Biochemist: The target is a deazaflavin-dependent nitroreductase family protein from the Terrabacteria group.

Target sequence: MNPTDSPIDWVAKHIKEYIETDGRKGHRRWGVTTLLLITRGRRSGLPRRTALIYGTDGERLVVVGSNGGADAHPAWYLNLLAEPSAHVQVGAEQFAVTAVEAEGEERERLWEMMAGLWADYERYRTGTSRAIPVVVLERAGPSAG

Starting antibody Fv: VH: QVQLQESGPGLVKPSETLSLTCTVSGFSVTSRFLHWVRQAPGKGLEWLGVITSNGQIFYNTPFTSRLTISVDTSKNQFSLKLSSVTAADTAVYYCARPDASALAHWGQGTLVTVSS VL: EIVLTQSPDFQSVTPKEKVTITCRASQSVSNGLHWYQQKPDQSPKLLIKHADQLHSGIPSRFSGSGSGTDFTLTINSLEAEDAATYYCQQARFFPRTFGQGTKLEIK

Structural biologist: Every structure and every verdict on binding here is computed, not measured.

Biochemist: Numbering sequentially along each chain, the first round is heavy-chain N54->F, in CDR-H2. How does it compare with the starting design, our initial template?

Structural biologist: It ranks far worse. The asparagine hydrogen-bonds to the target's T56, including its backbone, and rests against both T56 and M113. With phenylalanine, the model finds no reliable way to place the antibody. The ring is larger and cannot reproduce the amide's hydrogen bonds, either of which could explain the drop. The template keeps N54.

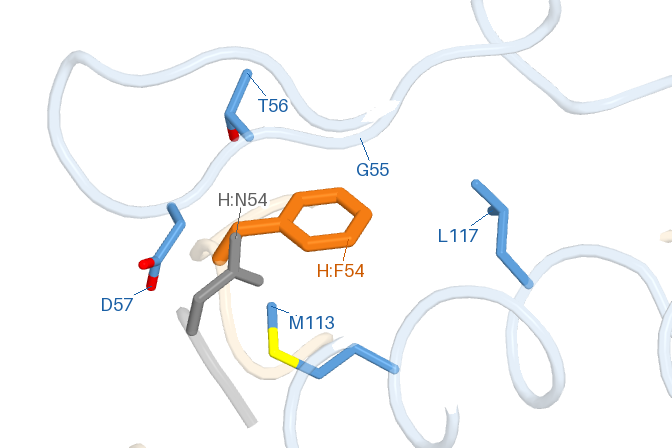
Heavy-chain N54->F near target T56, M113 and L117, with the old side chain in gray, the new one in orange and the target's residues in blue. Only one of the repeated predictions is pictured each time, with dashes for its possible hydrogen bonds; the text follows the consensus of the predictions, so the two can differ.

Biochemist: What about light-chain D52->K, in CDR-L2?

Structural biologist: That scores far below the template, so D52 stays. The aspartate forms a salt bridge with R123, on a target helix. Lysine reverses the charge, and the predicted complex becomes uncertain. Presumably an attraction has given way to repulsion between positive side chains.

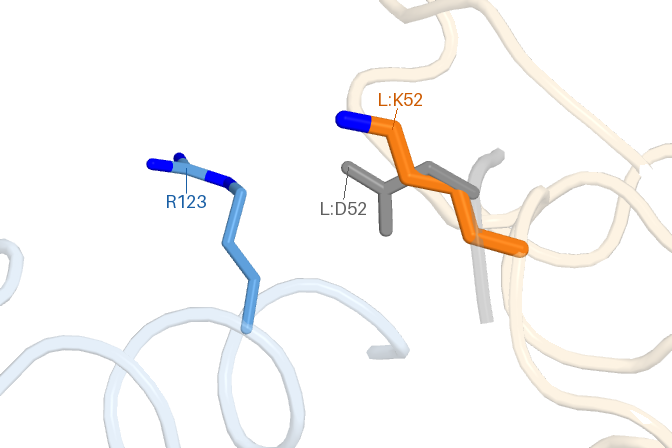
Light-chain D52->K beside target R123.

Biochemist: How does heavy-chain S101->L, in CDR-H3, fare?

Structural biologist: It ranks worse and is set aside. The serine lies against the target's helical A119. Leucine might seem a natural partner for alanine, but the variant has no dependable pose. My inference is that the loop runs too close to the helix to admit a bulky, branched side chain.

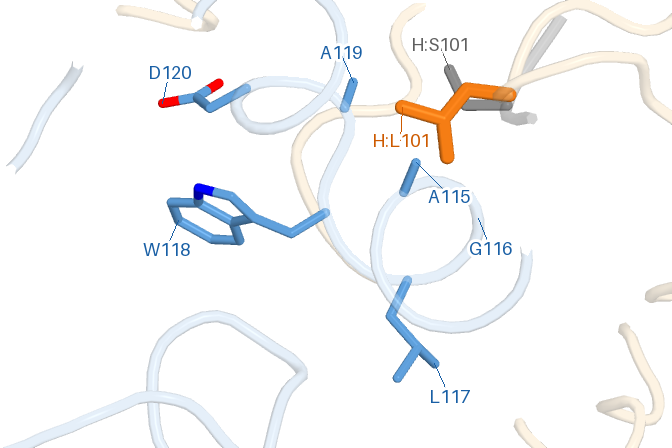
Heavy-chain S101->L, laid onto the template's pose, with target A115, G116, W118 and A119.

Biochemist: And heavy-chain S101->R, at the same position?

Structural biologist: By the model, it is far less likely to bind than the template. Where serine sits against target A119, arginine would have to fit a long side chain and keep its charge solvated or paired. No convincing arrangement emerges, so crowding remains an inference, though it fits leucine too. S101 is retained.

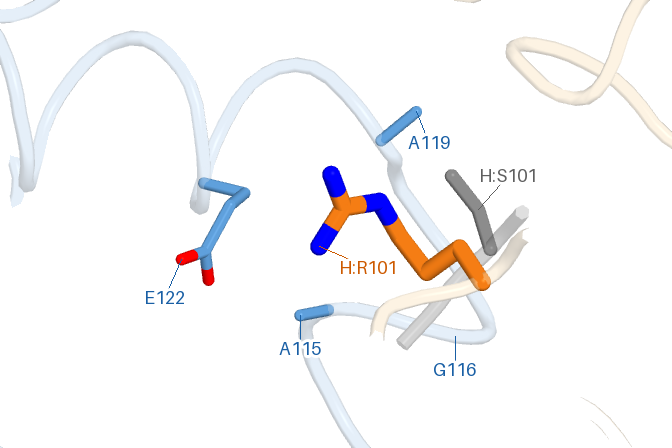
Heavy-chain S101->R with target A115, G116, A119 and E122.

Biochemist: The next round is heavy-chain R32->Y, in CDR-H1. What happens?

Structural biologist: It ranks far better and becomes the template. The arginine lies along the target's helical E112 and forms a salt bridge with it. Tyrosine gives up the charge pairing but still leans on E112.

Contacts also shift elsewhere. Heavy-chain S31 now meets target R109, heavy-chain A100 trades target A115 for E122, and light-chain S30 gains a hydrogen bond to target D120. Meanwhile, heavy-chain F58 leaves target L117, and light-chain A91 loses its backbone hydrogen bond with target A119. The more rigid ring may let the whole antibody settle more favorably, but no single contact can take the credit. A salt bridge, then, need not be the best use of a position.

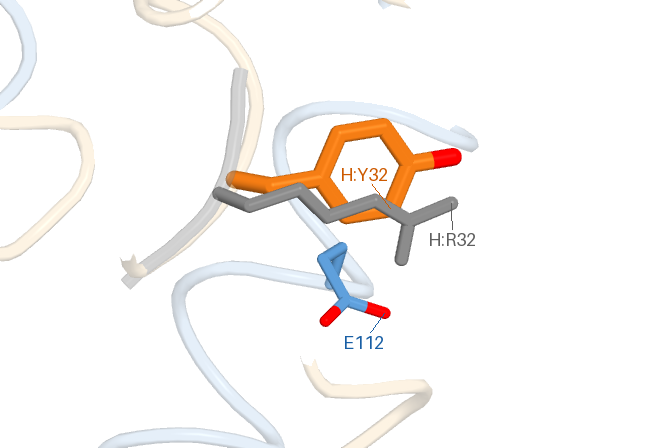
Heavy-chain R32->Y beside target E112.

Biochemist: With heavy-chain Y32 in place, what does light-chain S30->Y do in CDR-L1?

Structural biologist: It scores below the template, and S30 stays. The serine hydrogen-bonds to target D120, whereas tyrosine only grazes that residue. Both have a hydroxyl, but tyrosine carries it much farther from the backbone, probably beyond the spot where the carboxylate can accept the bond.

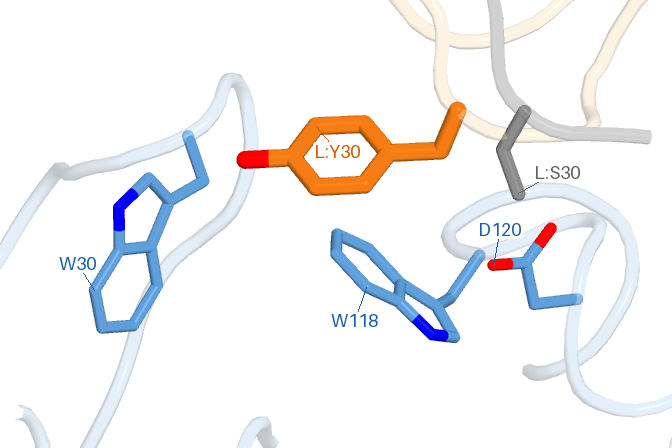
Light-chain S30->Y with target W30, W118 and D120.

Biochemist: Back in CDR-H3, how does heavy-chain S101->N rank?

Structural biologist: Far worse, so the template is unchanged. Here the serine only brushes target E112, A115, G116 and A119, yet with asparagine the model cannot settle on a complex. Hydrophobic, charged and neutral polar replacements all lose ground, and all are larger than serine. That suggests limited room, although size alone does not explain why leucine's penalty is milder.

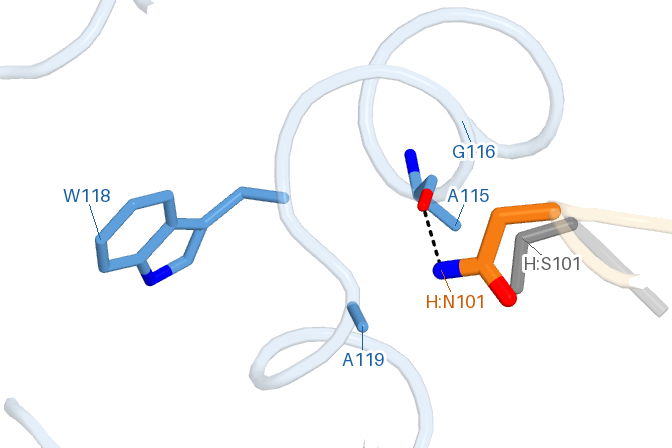
Heavy-chain S101->N with target A115, G116, W118 and A119.

Biochemist: What about its neighbor, with heavy-chain A100->N?

Structural biologist: The model makes that variant far less likely to bind. The alanine hydrogen-bonds through its backbone to target E112 and nestles against target E122. Asparagine could in principle keep a backbone bond, but there is no trustworthy pose in which to check. Its larger, polar side chain may push the loop out of position. The template keeps A100.

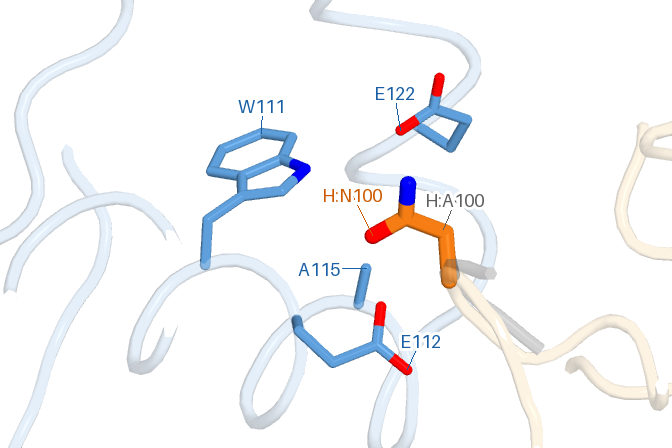
Heavy-chain A100->N among target W111, E112, A115 and E122.

Biochemist: How does the substitution heavy-chain S53->D, in CDR-H2, turn out?

Structural biologist: It scores far below the template and is dropped. The serine makes only glancing contact with target M113, and the aspartate variant cannot be placed with confidence. So light a contact does not explain the loss. One possibility is that a carboxylate is costly to shield from water beside a hydrophobic methionine.

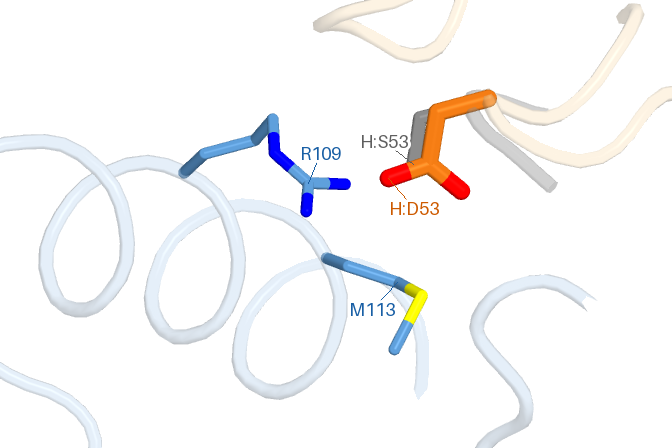
Heavy-chain S53->D, laid onto the template's pose, with target R109 and M113.

Biochemist: And heavy-chain A100->S, in CDR-H3?

Structural biologist: That also ranks far worse, so alanine remains. Serine adds only a hydroxyl, yet the arrangement that holds alanine against target E112 and E122 is no longer reliably predicted. Serine and asparagine are both larger and more polar than alanine, so I infer that this site suits a small, nonpolar group.

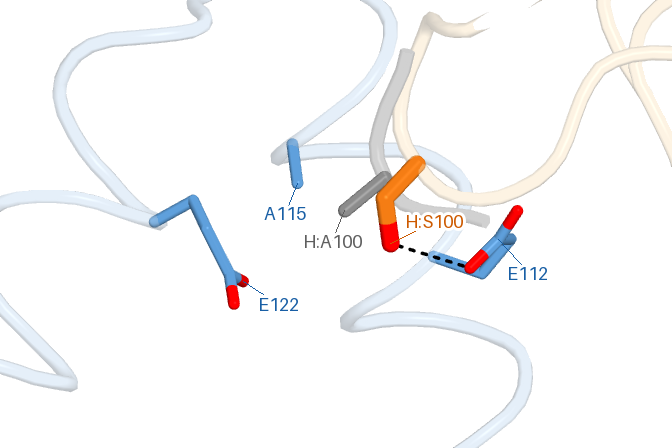
Heavy-chain A100->S with target E112, A115 and E122.

Biochemist: What does the round with light-chain Q53->L, in CDR-L2, show?

Structural biologist: It scores above the template, and L53 is carried forward alongside heavy-chain Y32. The glutamine both touches and hydrogen-bonds to the target's helical T126. Leucine keeps the contact without the bond. Threonine has a methyl group as well as a hydroxyl, so a nonpolar partner can suit it. The lost hydrogen bond may have been worth little if water can supply a replacement.

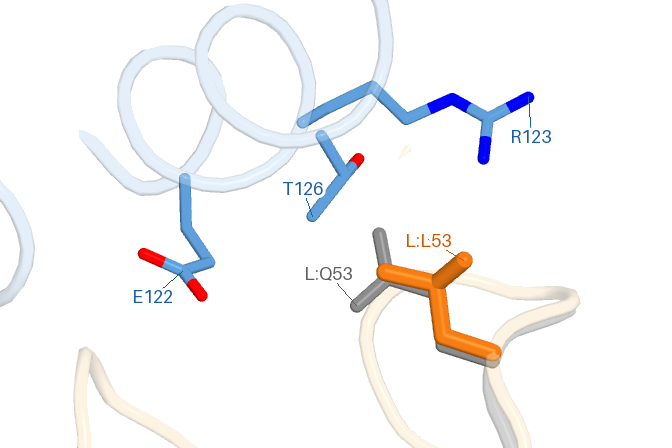
Light-chain Q53->L with target E122, R123 and T126.

Biochemist: Next door, how does light-chain D52->S compare?

Structural biologist: It ranks worse than the updated template, which keeps D52. The salt bridge to target R123 becomes a hydrogen bond from serine. The partner is the same, but the charge attraction is gone. Together with the larger drop for lysine, this suggests a preference for negative over neutral, and neutral over positive.

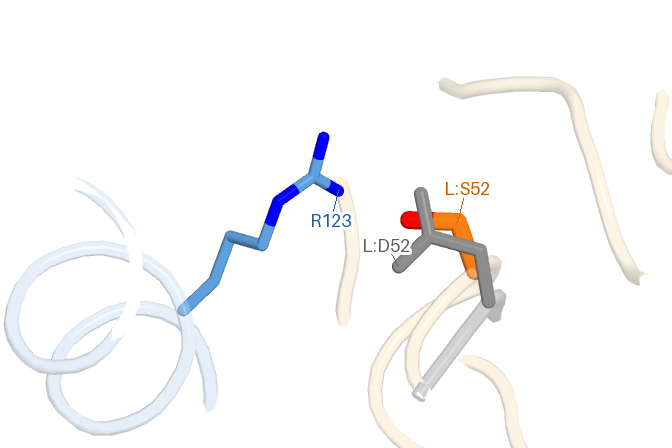
Light-chain D52->S beside target R123.

Biochemist: What happens with light-chain N31->Y, in CDR-L1?

Structural biologist: It is more likely to bind, by the model, and becomes the template. Both asparagine and tyrosine lie against target R123, and the variant also gains a backbone hydrogen bond between light-chain H50 and that arginine. An aromatic ring offers arginine a broad surface, which may steady it and the surrounding contacts. The ring's own contribution cannot be separated from that of the new bond.

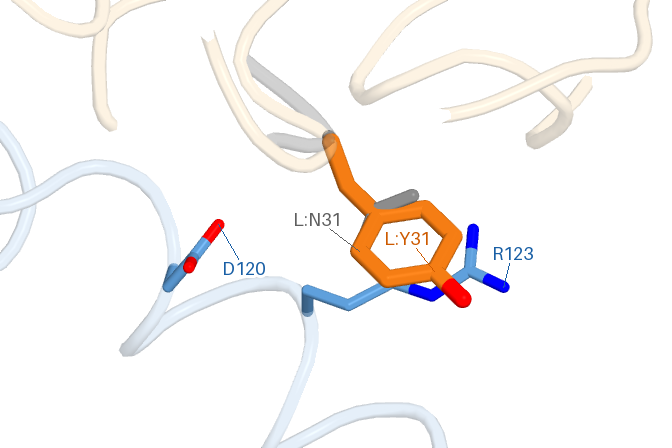
Light-chain N31->Y with target D120 and R123.

Biochemist: And heavy-chain F33->T, in CDR-H1?

Structural biologist: It scores far below the template, so F33 stays. The phenylalanine covers target M113, G116 and L117, a hydrophobic helical patch where glycine's lack of a side chain leaves room for a ring. With threonine, the docking is uncertain. It is probably too short and too polar to fill that space.

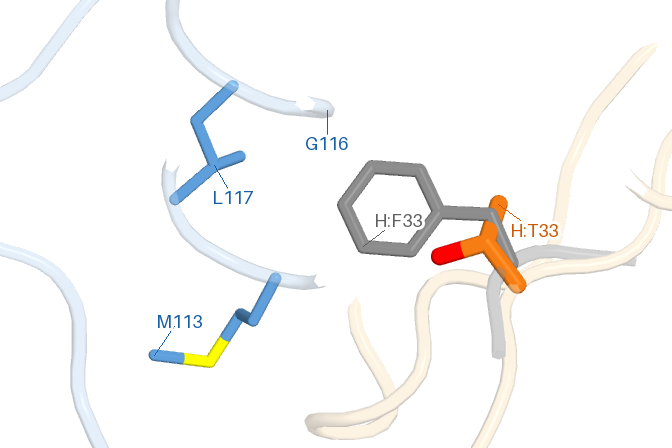
Heavy-chain F33->T, laid onto the template's pose, with target M113, G116 and L117.

Biochemist: Which design ranks best overall?

Structural biologist: The one combining heavy-chain R32->Y with light-chain Q53->L and N31->Y. It ranks far better than the start, and its interface is predicted with confidence.

Its sequence: VH: QVQLQESGPGLVKPSETLSLTCTVSGFSVTSYFLHWVRQAPGKGLEWLGVITSNGQIFYNTPFTSRLTISVDTSKNQFSLKLSSVTAADTAVYYCARPDASALAHWGQGTLVTVSS VL: EIVLTQSPDFQSVTPKEKVTITCRASQSVSYGLHWYQQKPDQSPKLLIKHADLLHSGIPSRFSGSGSGTDFTLTINSLEAEDAATYYCQQARFFPRTFGQGTKLEIK

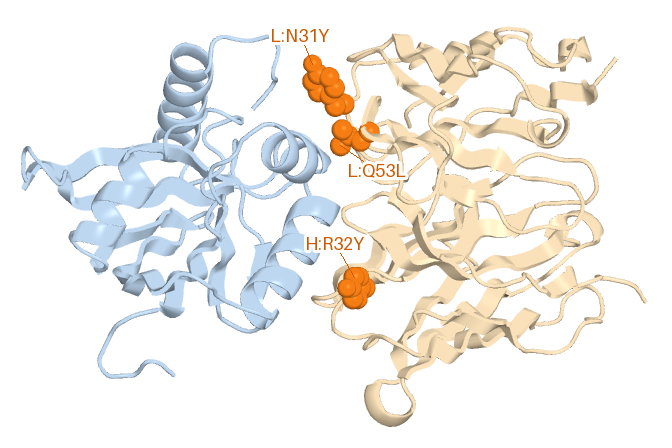
The whole final complex, with the target in pale blue, the antibody in pale orange, and heavy-chain Y32 and light-chain Y31 and L53 as orange spheres.

Biochemist: So what does this target want from a binder?

Structural biologist: The predictions favor a close fit along the target's mostly helical stretch from R109 to T126. On the heavy-chain side, that means aromatic rings at 32 and 33, with Y32 against target E112 and F33 over target M113, G116 and L117. It also means a compact hydrogen-bonding residue, heavy-chain N54, at the target's strand residue T56, and small side chains at heavy-chain S53, A100 and S101.

On the light-chain side, they favor an aromatic Y31 and an acidic D52 around target R123, a short hydroxyl at S30 for target D120, and a nonpolar L53 against target T126. Light-chain R92 and R96 hydrogen-bond to the target's backbone at W30 and G116, respectively, while heavy-chain D99 sits near the like-charged target E112, but no substitution tests those positions.

The predictions disfavor adding bulk at heavy-chain 100 or 101, putting an acid at heavy-chain 53, or giving up the ring at heavy-chain 33. They also count against removing or reversing the charge at light-chain 52, and against replacing the short hydrogen-bonding side chains at heavy-chain 54 and light-chain 30 with rings. Tyrosine appears to help where it can lie along a long, charged target side chain, as at E112 and R123.